User: What surface of aspartate 1-decarboxylase does this 68-residue minibinder cover?

Target: MRIMLKSKIHRVQVTEANVNYVGSITVDRTLMEKADLLPGEKVLVVDNTNGNRLETYVLEGEADSGVICMNGGSARLVSPGDIITLLAFDVTDEINPPKKILVDDNNKFLQYV

Starting binder: NLYEQLSSPEKNRVLASRLLAQALEMIKKEGPGSDRIKRMAKFALAHYEEHPAPETEATAAEVRRLMQ

Co-folded model of the target and the binder:
Amino acid sequence: MRIMLKSKIHRVQVTEANVNYVGSITVDRTLMEKADLLPGEKVLVVDNTNGNRLETYVLEGEADSGVICMNGGSARLVSPGDIITLLAFDVTDEINPPKKILVDDNNKFLQYV
Amino acid sequence: NLYEQLSSPEKNRVLASRLLAQALEMIKKEGPGSDRIKRMAKFALAHYEEHPAPETEATAAEVRRLMQ
């Protein structure tokens, strides 16, 4: 079995941070649906602005809000206004095309890549 | 919780207020010049313009003024 890219949200803007919440990342539900992300799914967060990387899990945010909120300890590594990339992986023997999405400047779905 | 009981329009108005308050704090602390601050201000204002509320207009106007 191999670890294969399954989902990618490319260069999305962090909109909020909440250090006092449980460690997670809250993501606009519409972006989750487009990128094939489920609540509780593990993601790698890569911060394109500062180079930090972390693993956490995804919680649903309000659909079409553009919300990307760093919660708990993740908020100490990634700040509002940072540009980040979200990656999710599958453990599989199959080669399936990943769901990779681009967003506009307001974190709205733009296109598949 | 009480937030999850709000309707979608109410949630978006609350979000707009939070985003603008955060942007205002970031501008006052760090100044308006960095790309990160410009992105946050632009995002917050765009969300507010889509989901306006009378109680949030003063904060939006101040953010606009500071970003000029």
């Amino acid at each position: 079995m191999r670890i294969m890219l399954k989902s990618k949200i490319h260069r999305v803007q962090v909109t909020e941070a909440n250090v006092n919440y449980v460690g997670s990342i809250t993501v606009d539900r519409t972006l989750m649906e487009k990128a094939d992300l489920l609540p509780g799914e593990k993601v790698l967060v890569v911060d394109n602005t500062n180079g930090n990387r972390l693993e956490t899990y995804v919680l649903e945010g309000e659909a079409d809000s553009g919300v990307i909120c760093m919660n708990g300890g993740s908020a100490r590594l990634v700040s509002p206004g940072d540009i980040i990339t979200l990656l999710a992986f599958d453990v599989t023997d199959e080669i399936n095309p990943p769901k990779k999405i681009l967003v506009d400047d307001n974190n709205k779905f733009l296109q598949y890549v | 919780n009480l937030y999850e009981q709000l309707s979608s329009p109410e949630k978006n108005r609350v979000l707009a207020s939070r985003l603008l308050a955060q942007a205002l704090e970031m501008i006052k602390k760090e100044g308006p010049g960095s790309d990160r601050i410009k992105r946050m201000a632009k995002f917050a204002l765009a969300h507010y313009e889509e989901h306006p509320a009378p109680e949030t207009e003063a904060t939006a106007a101040e953010v606009r003024r500071l970003m000029q």

Expert: It covers a largely polar patch of strands and loops. Binder helix 1 runs past target E62, V67, E16 and T15 to P80. Helix 2 covers target P80, G81, Q13 and I83 and reaches the loop from D105 to K108. All structures and binding changes here come from computation, not measurement.

User: Each trial mutates the best design so far, the parent sequence. Would one expect L15Q to bind less well than the start?

Expert: Yes, weaker binding is predicted. Binder L15, in helix 1, rests against target V67, while the variant has no reliable placement. Polar glutamine probably suits that hydrophobic spot less well.

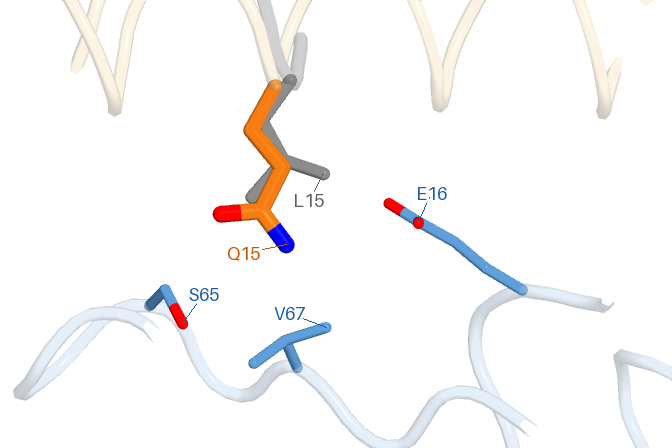
L15Q is shown with the old side chain gray, the new one orange, and target E16, S65 and V67 blue. These views use one predicted model apiece and draw its polar contacts as dashes; the text counts only contacts that most of the models share.

User: Quick check on N12H: gain, loss, or wash?

Expert: A predicted gain. In helix 1, N12 only grazes target E62 and S65. Histidine packs against both, and binder L15 gains contact with S65, suggesting that the ring fills the space better. N12H joins the parent sequence.

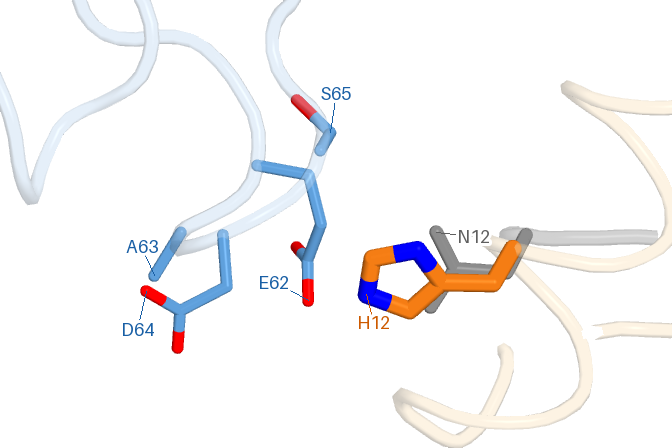
N12H is shown beside target E62 through S65.

User: Relative to the parent sequence, is K11A+L19F predicted to be tighter or looser?

Expert: Neither; predicted affinity is about the same, so neither mutation is kept. In helix 1, A11 still touches target E62 but lacks lysine's salt bridge. F19 retains leucine's contacts with target T15 and E16 and adds V67. Meanwhile, binder L15 loses target S65 and V67, and binder Q22 loses its hydrogen bond to T15. Gains and losses may cancel.

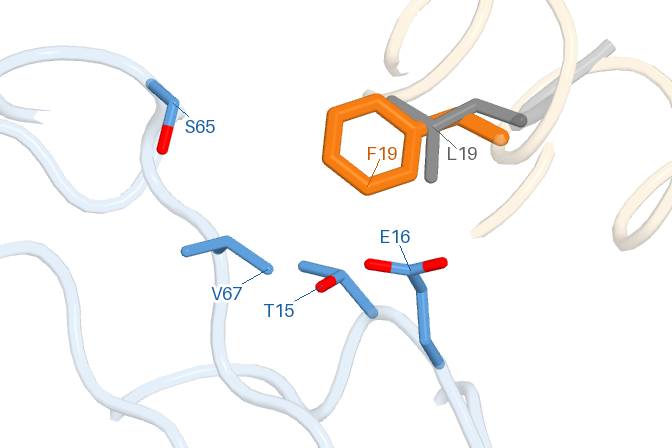
L19F is shown with target T15, E16, S65 and V67.

User: Should I expect R39K+F43N to leave binding intact, or change it?

Expert: Expect a large change for the worse. In helix 2, R39 hydrogen-bonds to the target's G81 backbone and leans on I83, while F43 lies against target T15, G66, N106 and N107. The variant cannot be placed confidently. Lysine's shorter reach, the missing aromatic ring, or both could be responsible.

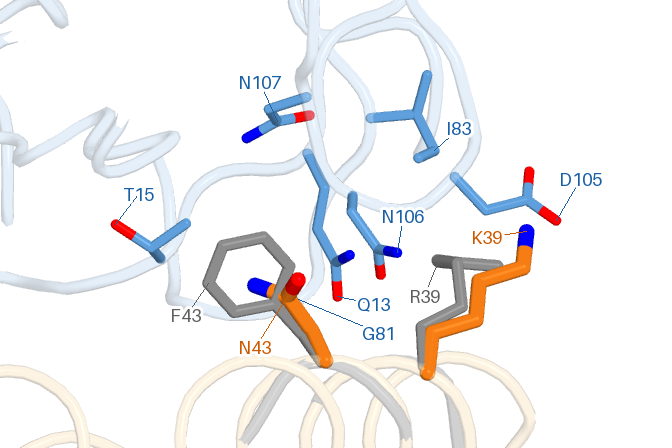
R39K+F43N is overlaid on the parent pose near target T15, G81, I83 and N106.

User: Would one expect H12R+E50N to bind less well than the parent sequence?

Expert: Yes, much weaker binding is predicted. The mutations remove the histidine against target E62 and S65 and a salt bridge from helix 2 to target K108. With no dependable pose, neither can be singled out.

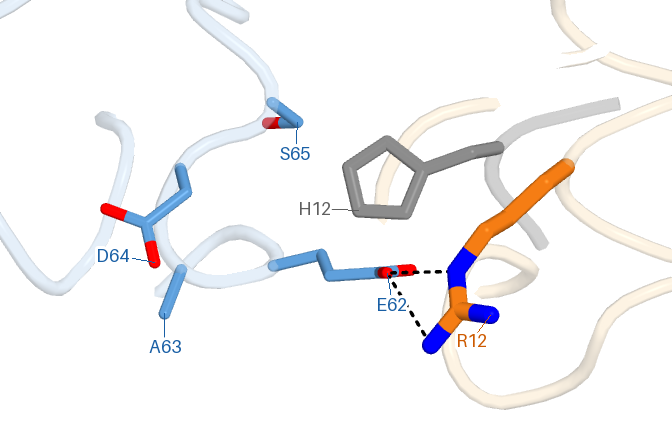
H12R is shown beside target E62 through S65.

User: Is Q22D+M40L a gain, a loss, or a wash?

Expert: A large predicted loss. Q22, in helix 1, hydrogen-bonds to the target's T15 backbone and touches P80. M40, in helix 2, meets target T15, P80 and G81 and makes a backbone hydrogen bond to Q13. The new contacts are uncertain; aspartate may be too short, or leucine may fit poorly.

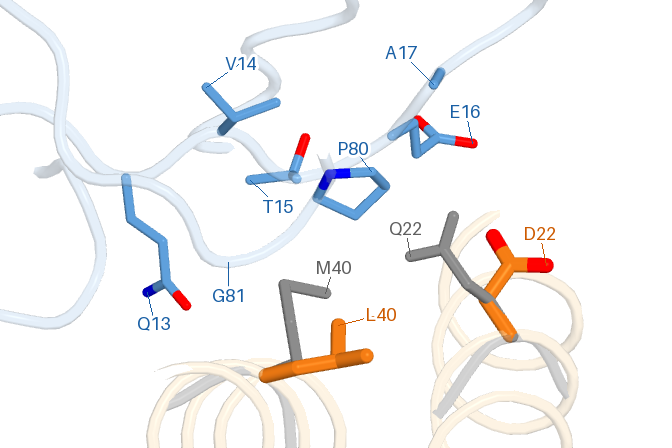
Q22D+M40L is overlaid on the parent pose near target Q13, T15, P80 and G81.

User: Is R18N modelled as a tighter or a looser binder than the parent sequence?

Expert: Far looser, by prediction. R18, in helix 1, forms a salt bridge with target E16. Asparagine is shorter and neutral, which may explain why this variant finds no convincing pose.

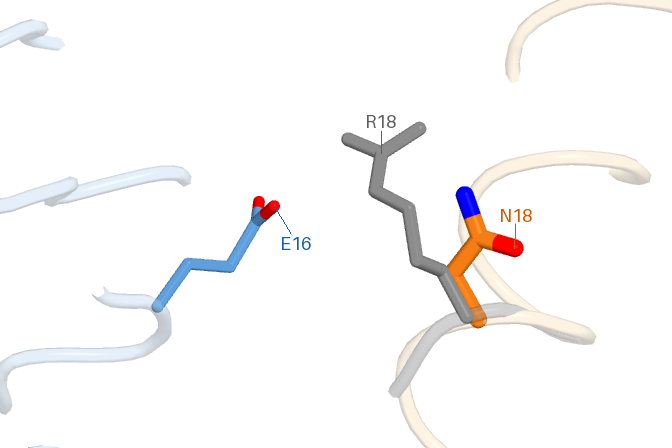
R18N is shown with target E16.

User: Should I expect R18Q to preserve binding, or change it?

Expert: Expect it to worsen greatly, again without a reliable pose. Glutamine reaches farther than asparagine, but that apparently cannot replace arginine's charge pairing with target E16.

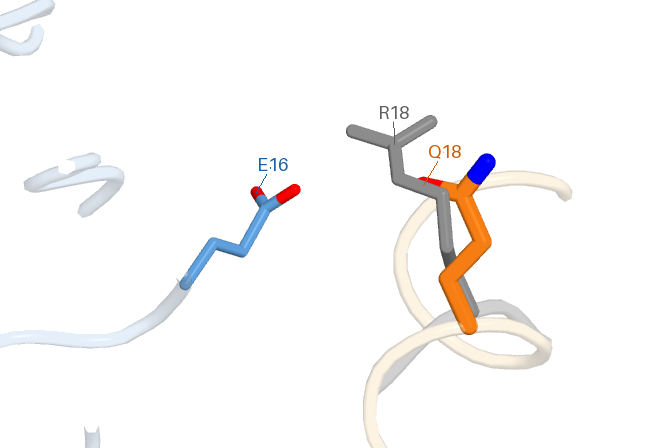
R18Q is shown with target E16.

User: Would one expect K11E to bind less well than the parent sequence?

Expert: Yes, far weaker binding is predicted. Binder K11 pairs with target E62, and the variant's placement is unresolved. Since alanine is tolerated here alongside L19F, repulsion between the glutamates may add to the cost of losing the salt bridge.

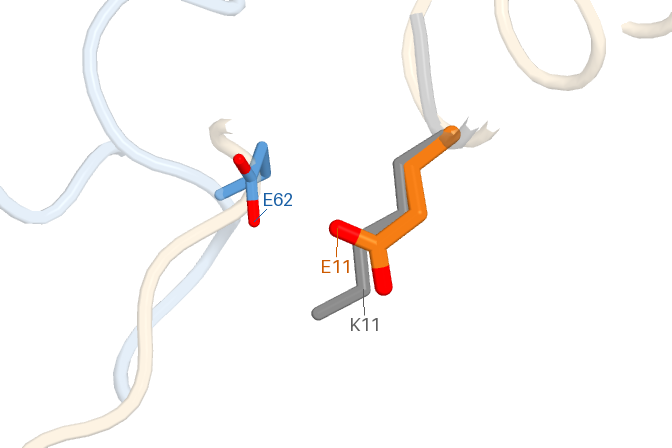
K11E is overlaid on the parent pose beside target E62.

User: Quick check on R36E+F43W: gain, loss, or wash?

Expert: A large computed loss. R36, in helix 2, hydrogen-bonds to the target's P80 backbone and sits against P80 and G81. Glutamate cannot donate that bond, and tryptophan may crowd the site of binder F43. No trustworthy pose emerges to separate these possibilities.

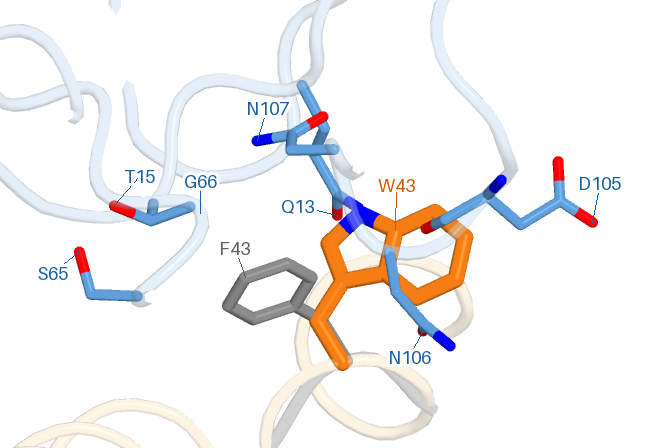
F43W is overlaid on the parent pose near target T15, G66, N106 and N107.

User: Is R39T expected to make the parent sequence a tighter or a looser binder?

Expert: Much looser, as modelled, with no settled pose. Threonine is probably too short to reproduce arginine's contacts with target G81 and I83.

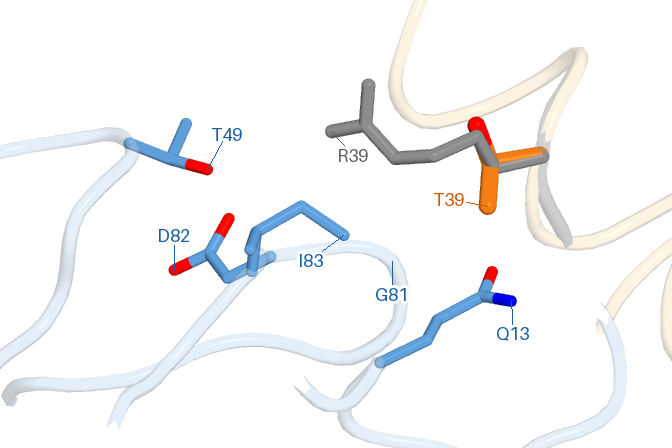
R39T is overlaid on the parent pose near target Q13, G81 and I83.

User: Should I expect R18N+L19F to leave binding intact, or change it?

Expert: Expect it to stay roughly intact. Binder N18 hydrogen-bonds to target E16 in place of the salt bridge, and F19 adds target V67. Binder L15 again loses its packing, and Q22 its hydrogen bond. Because R18N alone fares so badly, L19F appears to compensate, perhaps through that V67 contact. The parent sequence stays unchanged.

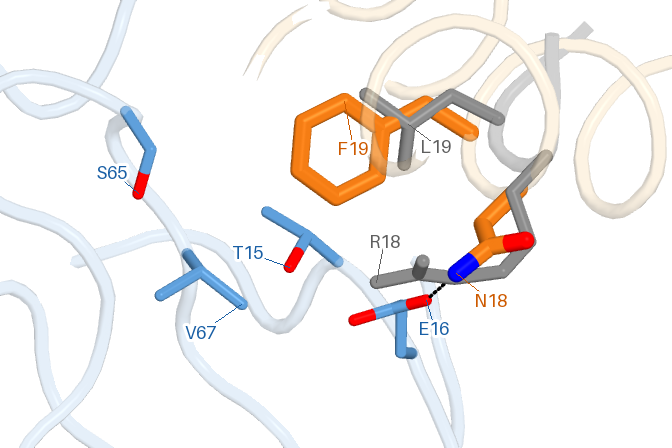
R18N+L19F is shown with target T15, E16, S65 and V67.

User: Is R39N predicted to bind less well than the parent sequence?

Expert: Yes, a steep drop is predicted, and the binder's position is uncertain. Asparagine can donate hydrogen bonds, but probably cannot reach the target's G81 backbone and cover I83 as arginine does.

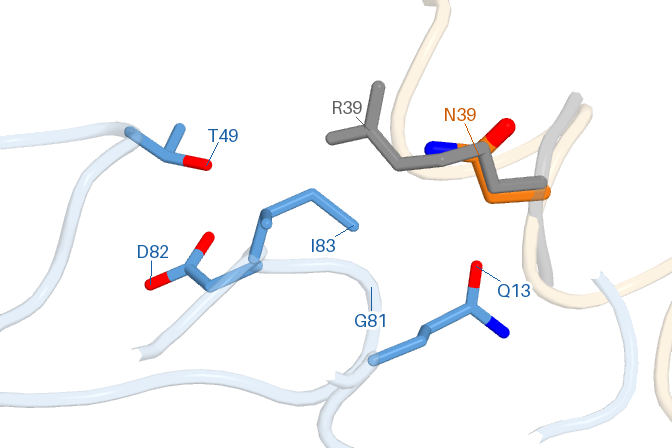
R39N is shown with target Q13, G81 and I83.

User: And A46N+E50K: gain, loss, or wash?

Expert: A large predicted gain, and both mutations enter the parent sequence. In helix 2, A46 hardly reaches target N106, whereas asparagine packs against it and forms a hydrogen bond. E50K replaces the salt bridge to target K108 with neighboring positive charges, which does not explain a gain. The new hydrogen bond is a plausible contributor, but neither mutation is tested alone.

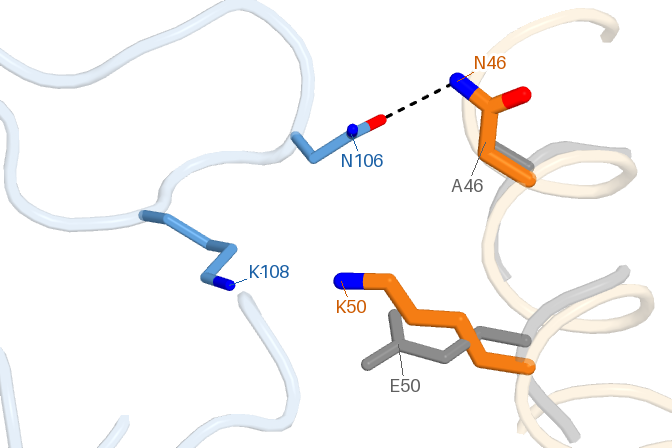
A46N+E50K is shown with target N106 and K108.

User: Relative to that parent sequence, is S8A+M40V expected to be tighter or looser?

Expert: Tighter, by prediction, so both are carried forward. In helix 1, S8A gives up a hydrogen bond to target E62 and leaves only a glancing contact. Binder V40 keeps target P80 but loses T15 and G81, and the backbone hydrogen bond to target Q13 passes from binder position 40 to R39. These contacts do not readily explain the improvement.

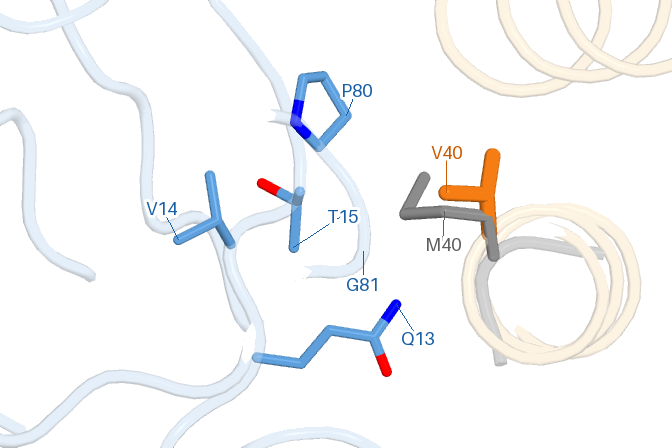
M40V is shown with target Q13, T15, P80 and G81.

User: Should I expect R39M to preserve binding, or change it?

Expert: Expect a large change for the worse. Methionine keeps the backbone hydrogen bond to target Q13 and the packing against Q13 and I83, but loses the bond to G81's backbone. Binder F43 also loses contact with Q13. Length alone seems insufficient without arginine's hydrogen-bonding tip.

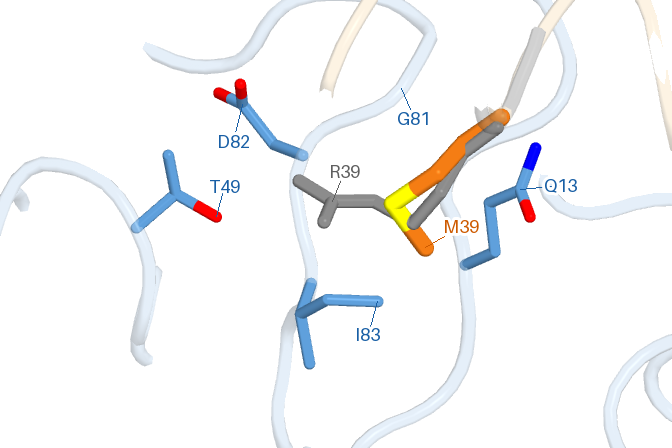
R39M is shown with target Q13, G81 and I83.

User: Which design comes out best overall?

Expert: The one carrying S8A+N12H+M40V+A46N+E50K, which has a confidently modelled interface and is predicted to bind far better than the start.

Its sequence: NLYEQLSAPEKHRVLASRLLAQALEMIKKEGPGSDRIKRVAKFALNHYEKHPAPETEATAAEVRRLMQ

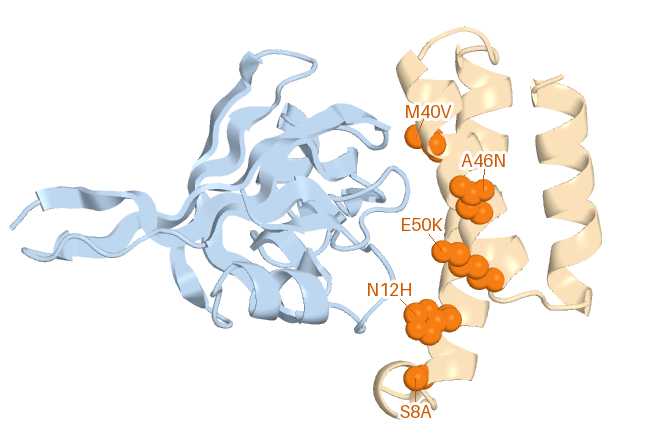
The whole complex shows the target in pale blue and the binder in pale orange, with side chains that differ from the start as orange spheres.

User: What does this target want from a binder?

Expert: On helix 1, the predictions favor positive K11 and R18 facing target E62 and E16, histidine at 12 against target E62 and S65, and hydrophobic L15 on target V67. Position 19 accommodates leucine or phenylalanine in the combinations tried.

On helix 2, they favor arginine at 39, which combines reach with a hydrogen bond to the target's G81 backbone. Evidence from paired mutations supports keeping the binder's hydrogen-bond donors Q22 and R36 and aromatic F43, and adopting N46 with K50 and the smaller A8 with V40.

They argue against a negative charge at binder position 11, glutamine at 15, a neutral amide at 18 without F19, and every tested replacement of R39.